Engineer: The target is the B3 domain-containing protein At1g08985 from Arabidopsis thaliana.

Target sequence: MDPNMMIVKTLSETDCSHDNKLILPRDKVENIVRSTGVPVPRMGIQVEILDNTNSYWVNLRQSQRGYFIGRGWGELRDARNLKAGDVIKLYWQNTKFIFSM

Starting minibinder: SLRHRGEYLRIWAEESPELLRLYEEVGKRDPEALRQYRVAAAAGLAAVEAGDRAGIVDFLATALEILEDSSDPLKGDVEDAAYRMYYRVMAV

The predicted pose of the binder on its target:
Amino acid sequence: MDPNMMIVKTLSETDCSHDNKLILPRDKVENIVRSTGVPVPRMGIQVEILDNTNSYWVNLRQSQRGYFIGRGWGELRDARNLKAGDVIKLYWQNTKFIFSM
Amino acid sequence: SLRHRGEYLRIWAEESPELLRLYEEVGKRDPEALRQYRVAAAAGLAAVEAGDRAGIVDFLATALEILEDSSDPLKGDVEDAAYRMYYRVMAV
């Protein structure tokens, strides 16, 4: 397991709000993006998050405030009943994030 | 390039009405979002007419960014419509 490919996030109130986006730490996302060899385009990239057998297709985007997962985050949050204060892990493996808690 | 202009015009004609419809509905709650969208869409159409893929993509990115911090109930539908147009544009 490569620690540079792991994102560990304690969810904020905003991450669980109706804004339906998950804010990601810039340094960890930069490690992952660098490993893929291309920058994230302005429209973002479509990425799979795998939670056991459940697959969620999300959009990883960059704004001037940093990286976030927008479209698709709400489905995973709701399916897992995630709340502010929960700690989640996203491990980048090949072409997808492996979700765990 | 101008050789793809016809394809971009077709995509615009087929996809932009739904995106506008969604933004008009958003505009009932957030008139400034609709105003920003109309400015962006005018630039997007000009890019389509010029065969300028990058300009079309800039319009679509702007359409997403206008609602980036919004909790509007149609935000997801706007995103779906914008990405549908984007994938068609990129396939040309």

Analyst: All structures and outcomes here come from comparing computed predictions, and none is measured.

Engineer: Is T62E+S71E+Y83L likely to strengthen binding?

Analyst: No, it is probably neutral, so the starting sequence remains the working design. Binder Glu62 turns a hydrogen bond with target Arg42 into a salt bridge, and Glu71 reaches target Asp19 as well as His18. Leu83 rests against target Asn59 and Arg71 but gives up the tyrosine's hydrogen bond to the target's Met43 backbone. Gains and losses may cancel.

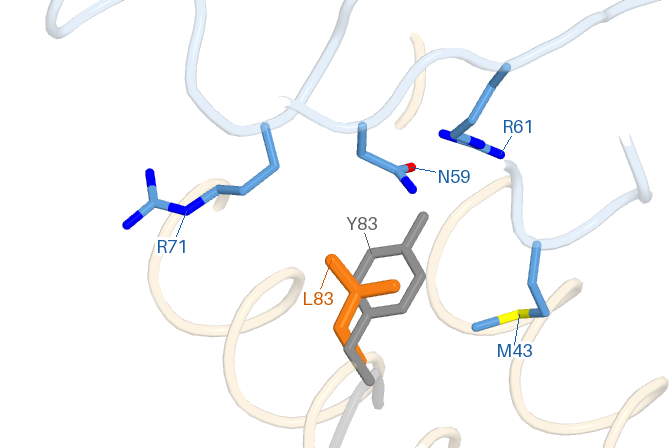
Y83L near target Met43, Asn59, Arg61 and Arg71, with the old side chain gray, the new one orange and target residues blue. Throughout, dashed lines are the polar contacts of just the one model drawn; the discussion ignores those that don't recur across predictions.

Engineer: Is Y23F+E68D+S71G+Y87S an improvement over the working design?

Analyst: No, it is predicted to be on par and is set aside. In the binder's loop, the shorter Asp68 trades salt bridges with target Lys21 and Arg65 for one with Arg61, so this basic patch may accommodate an acid in several ways. Gly71 only grazes target His18, Ser87 loses the hydrogen bond to target Gln46, and binder position 23 stays outside the interface.

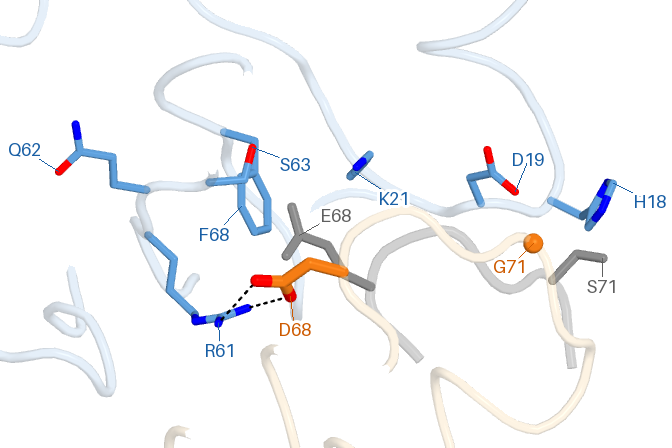
E68D and S71G near target His18, Asp19, Lys21, Arg61 and Ser63.

Engineer: Imagine changing only L9R+A13R+P31E+A82V. How would affinity compare?

Analyst: Predicted affinity is roughly unchanged, and nothing is kept. The substitutions in binder helices 1 and 2 make no lasting target contact, while Val82 brushes target Met43 as lightly as alanine does.

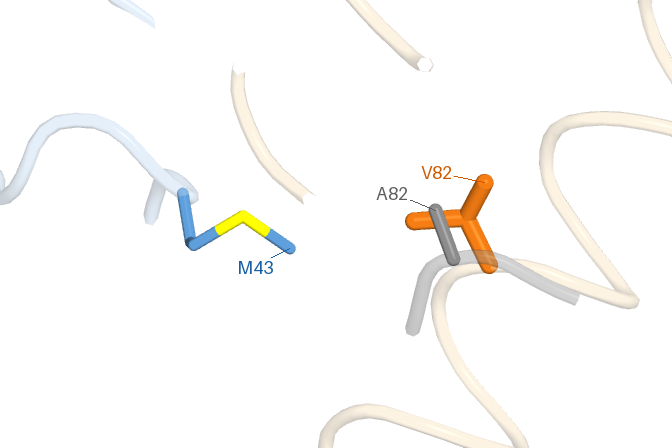
A82V beside target Met43.

Engineer: Evaluate L9R+A13R alone: better, worse or equivalent?

Analyst: Equivalent in the predictions, so the working design stands. Neither helix 1 position engages the target before or after, which may be why the added charges are tolerated.

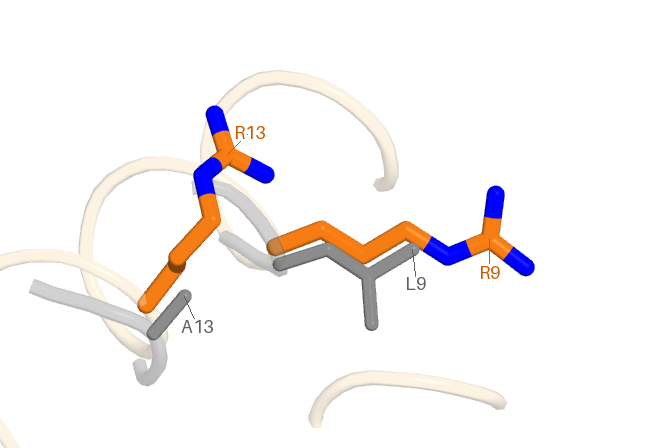
L9R and A13R, with no target residue near enough to draw.

Engineer: Pick the word for binding with R10E+T62D: stronger or weaker?

Analyst: Slightly stronger, as modelled, and both substitutions enter the working design. On binder helix 3, Asp62 replaces threonine's hydrogen bond to target Arg42 with a salt bridge, joining binder Asp58 and Glu65 around that positive charge. That could help, though binder Glu10, away from the target, may also contribute.

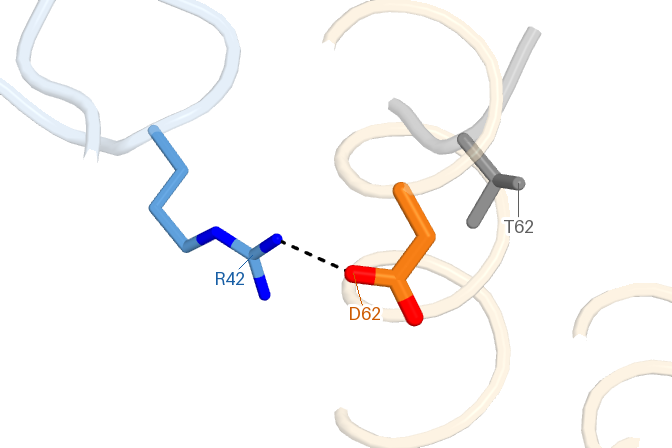
T62D beside target Arg42.

Engineer: Is L45R+D62T likely to strengthen binding?

Analyst: No, it is probably neutral, and neither is kept. Binder Arg45 makes no stable contact, and Thr62 returns to hydrogen bonding with target Arg42. Losing the salt bridge at no evident cost cautions against giving it much credit for the previous round.

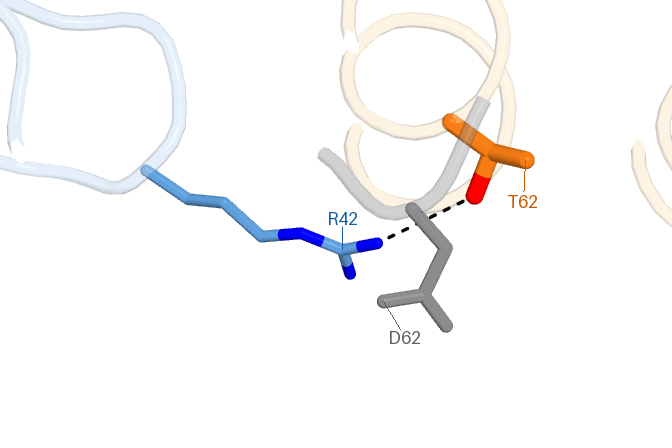
D62T beside target Arg42.

Engineer: Does R3P+D52S+G76E+Y83L improve on the working design?

Analyst: Yes, it is a predicted improvement, and all four carry forward. Where glycine offers no contact, Glu76 on binder helix 4 lies against target Asn20 and Arg71, hydrogen bonding to the first and forming a salt bridge with the second. Leu83 loses the tyrosine's hydrogen bonds to target Met43 and Asn59, and binder loop positions 3 and 52 remain off the interface. The new acid is a plausible cause, but this round does not isolate it.

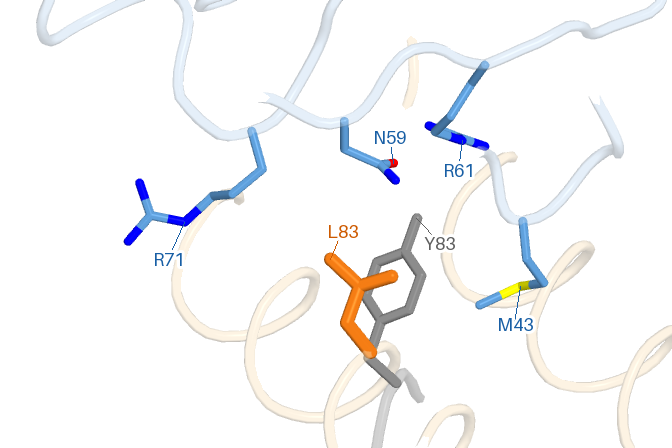
Y83L among target Met43, Asn59, Arg61 and Arg71.

Engineer: Suppose that design takes L45R+E76S+A82V+L83Y. What happens to affinity?

Analyst: It is expected to fall, so these are dropped. Binder Ser76, short and uncharged, loses the bonds to target Asn20 and Arg71. Restored hydrogen bonds from binder Tyr83 and a new salt bridge from binder Glu79 to target Arg71 apparently cannot compensate. Contacts at binder positions 45 and 82 do not change.

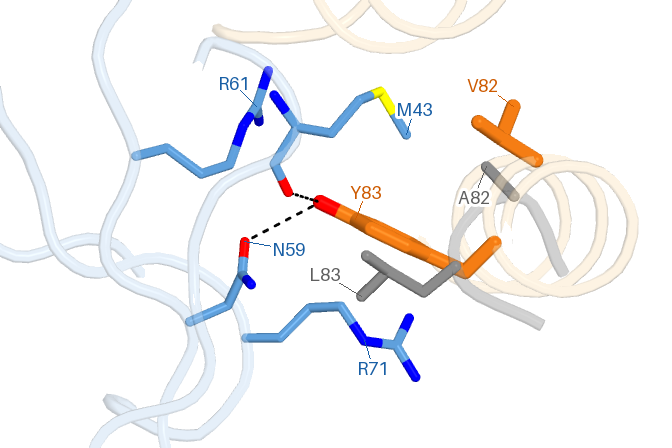
L83Y and A82V near target Met43, Asn59, Arg61 and Arg71.

Engineer: Is E10R+D62T+L83Y+Y87E a better, worse or equivalent binder?

Analyst: Worse, by prediction, and it is not adopted. Binder Thr62 gives up the salt bridge to target Arg42, Glu87 loses a faint contact with target Gln46 and Asn59, and position 10 still makes none. Tyr83 regains its bond to target Met43, but the unchanged binder Glu76 loses its salt bridge to target Arg71, which may matter more.

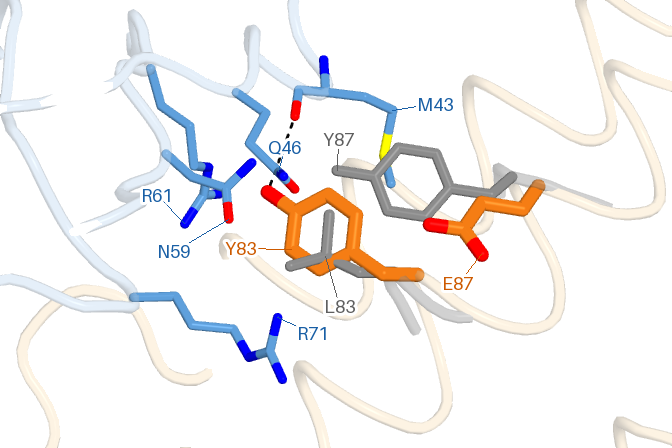
L83Y and Y87E near target Met43, Gln46, Asn59 and Arg71.

Engineer: Stronger or weaker with D69Q+Y86V?

Analyst: Far weaker in the prediction, so both are discarded. No reliable bound arrangement emerges, leaving only the old contacts as a guide. Binder Asp69 pairs with target Lys21 and Arg65, and Tyr86 leans on target Met43. Glutamine lacks the charge and valine the reach, and either loss could be responsible.

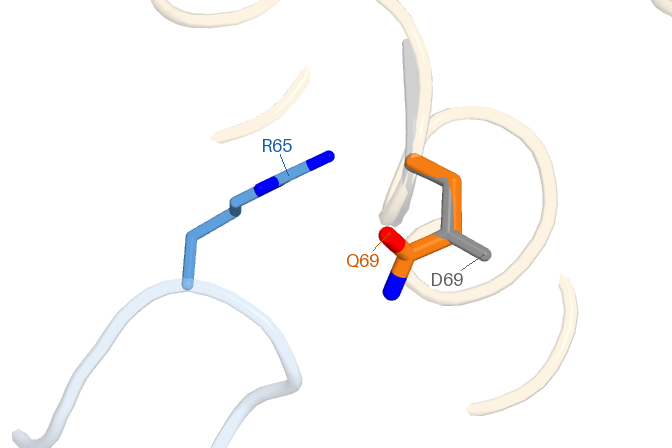
D69Q near target Arg65, with the old binder laid onto the new pose.

Engineer: Is D62G+D69W+A82Y likely to strengthen binding?

Analyst: No, it probably weakens it greatly, and the working design stays. The binder cannot be placed with confidence. It loses acids that pair with target Arg42, Lys21 and Arg65, and gains a large ring where Ala82 skims target Met43. Glycine might also loosen helix 3, but these effects cannot be separated.

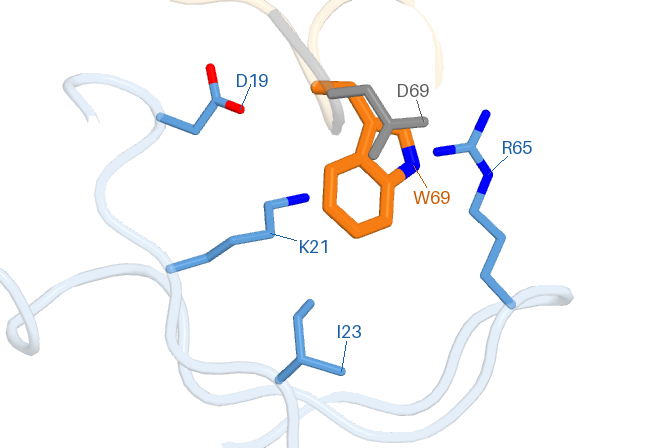
D69W near target Asp19, Lys21, Ile23 and Arg65.

Engineer: Is L9R+L45R+D62T+L83Y an improvement?

Analyst: No, it is predicted to be a large step backward and is dropped. The new arginines do not engage the target, and Thr62 reduces the salt bridge with target Arg42 to a hydrogen bond. Tyr83 bonds to target Met43 and Asn59, while binder Glu76 loses its close fit against target Asn20 and Arg71. These shifts do not fully explain so large a decline.

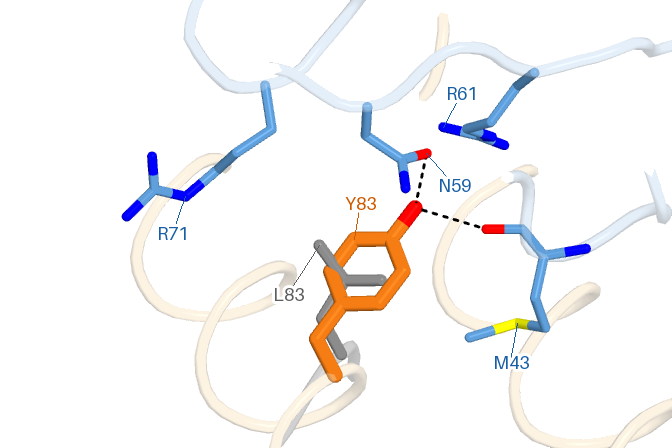
L83Y among target Met43, Asn59, Arg61 and Arg71.

Engineer: Imagine a version differing only by P17R+R38K+L45R. How would its affinity compare?

Analyst: Computed affinity is higher, and this becomes the working design. None of these positions in binder helices 1 and 2 holds a target contact before or after. Binder Glu65 newly settles against target Ser63, but the contacts leave the gain largely unexplained.

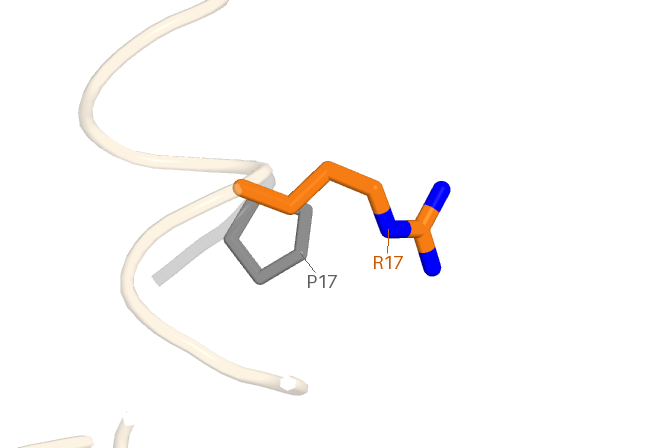
P17R, with no target residue near enough to draw.

Engineer: Evaluate E10R+Q36R+K38R+E76K: better, worse or equivalent?

Analyst: A far worse binder, as modelled, so nothing carries over. Only binder position 76 touches the target. Its glutamate forms a salt bridge with target Arg71, whereas lysine puts a positive charge beside that arginine. Repulsion is a likely explanation, although the other substitutions may contribute.

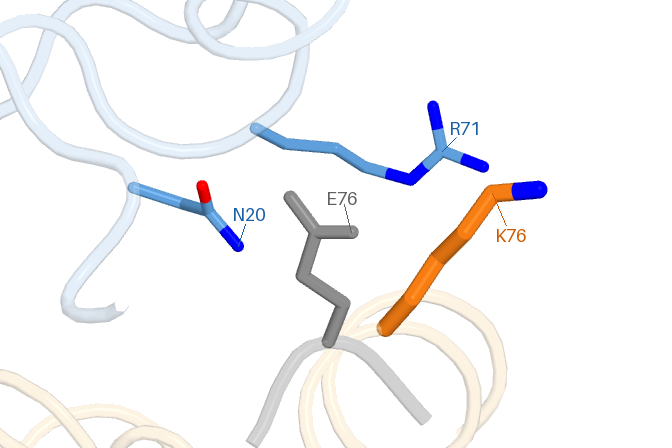
E76K beside target Asn20 and Arg71.

Engineer: Which word fits binding with D58E+L83Y, stronger or weaker?

Analyst: Weaker is the prediction, and the pair is left out. Binder Glu58 preserves the salt bridge to target Arg42. Tyr83 adds hydrogen bonds to target Met43 and Asn59, yet binder Glu76 and Asp80 fit less closely against target Asn20 and Arg71, respectively. The larger ring may shift how helix 4 sits once Glu76 is present.

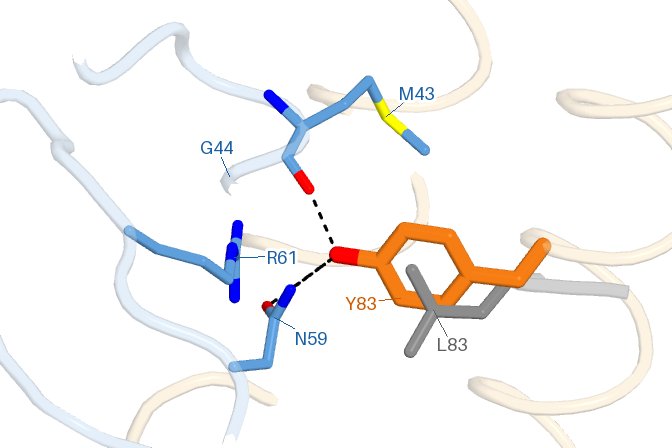
L83Y near target Met43, Gly44, Asn59 and Arg61.

Engineer: Is A61I+E65Q+K75R+L83T likely to strengthen binding?

Analyst: No, it probably weakens it sharply, and none is kept. The modelled complex is too uncertain to show new contacts. Binder Ala61 normally nestles against target Arg42 and Met43, where isoleucine may not fit, and Gln65 cannot keep the salt bridge to that arginine. The helix 4 substitutions could also disturb contacts, including Lys75's hydrogen bond to the target's Asp19 backbone.

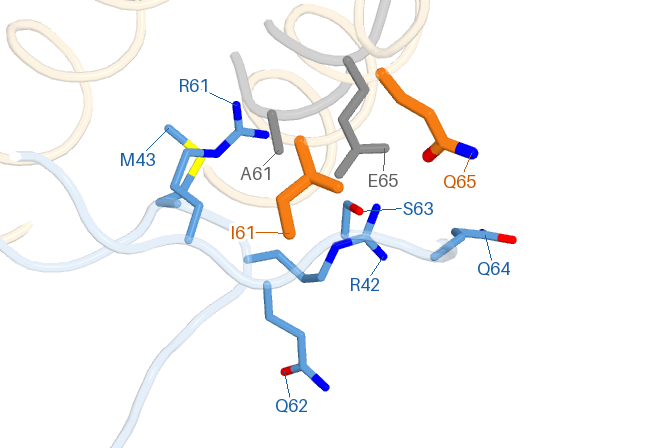
A61I and E65Q near target Arg42, Met43, Arg61 and Ser63.

Engineer: Does A61F+S70Y+S71K+A82I improve on the working design?

Analyst: No, it is a large predicted setback and is rejected. Every substitution adds bulk, at binder positions 61 and 82 near target Met43, and at 70 and 71 near target His18. Crowding is plausible, but there is no dependable pose to confirm it.

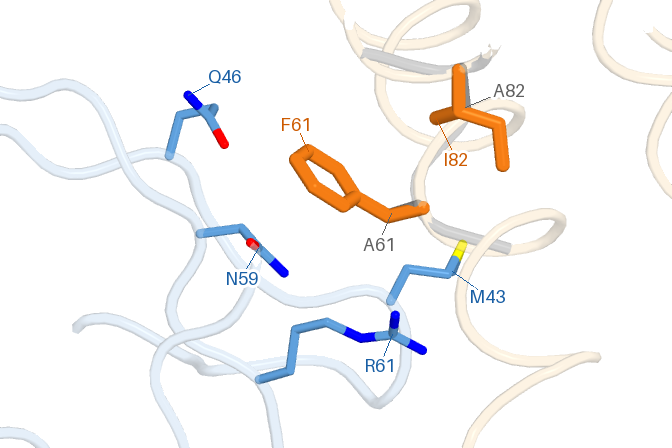
A61F and A82I near target Met43, Gln46, Asn59 and Arg61, with the old binder laid onto the new pose.

Engineer: Picture the working design with L64Q+E65W+D69W+Y86G. How does affinity compare?

Analyst: It is expected to be far lower, so these are dropped. How this variant would sit is unclear. It removes binder Leu64 and Tyr86, which cover target Met43, and the acids that pair with target Arg42, Lys21 and Arg65. Both hydrophobic contact and charge pairing probably suffer.

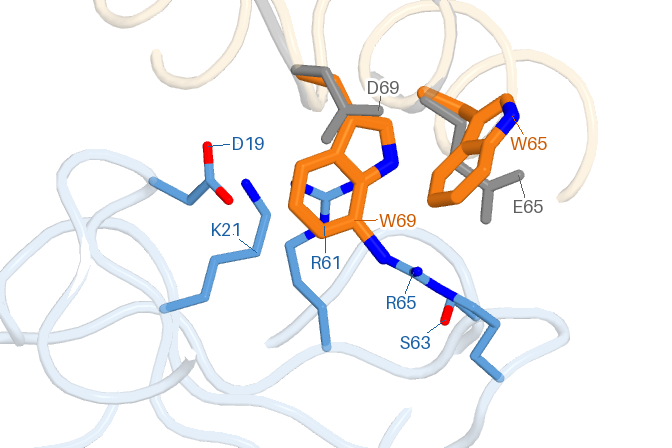
D69W and E65W near target Lys21, Arg61, Ser63 and Arg65, with the old binder laid onto the new pose.

Engineer: Which design comes out best overall?

Analyst: The one carrying R3P+R10E+P17R+R38K+L45R+D52S+T62D+G76E+Y83L. It is predicted to bind far better than the start, with a confidently modelled interface.

Final sequence: SLPHRGEYLEIWAEESRELLRLYEEVGKRDPEALRQYKVAAAAGRAAVEAGSRAGIVDFLADALEILEDSSDPLKEDVEDAALRMYYRVMAV

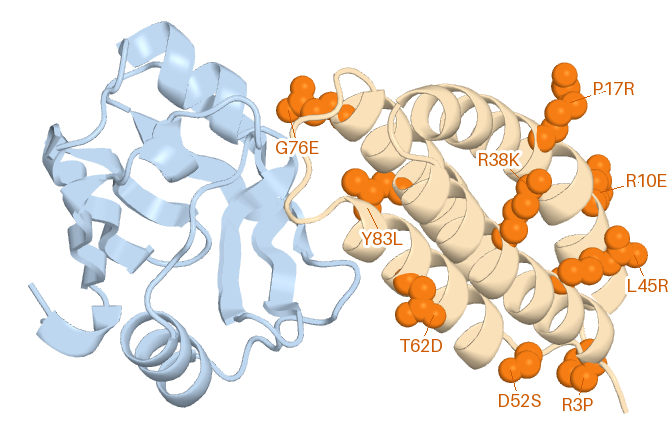
The whole final complex, with the target pale blue, the binder pale orange and side chains that differ from the start as orange spheres.

Engineer: What does this target want from a binder?

Analyst: The predictions favor acids facing its basic residues: binder Asp58, Asp62 and Glu65 around target Arg42, binder Glu68 and Asp69 at the target's Lys21 and Arg65 patch, and binder Glu76 and Asp80 at target Arg71. Binder positions 62 and 68 show some tolerance. Target Met43 is covered by binder Leu60, Ala61, Leu64 and Tyr86, while binder Ser71 and Lys75 meet target His18 and Asp19.

They also favor keeping binder position 61 small and, alongside Glu76, leucine over tyrosine at 83 despite the lost hydrogen bonds. They disfavor a positive charge at 76, losing the acid at 65 or 69, and shrinking Tyr86. Because every round combines substitutions, each of these preferences remains an inference.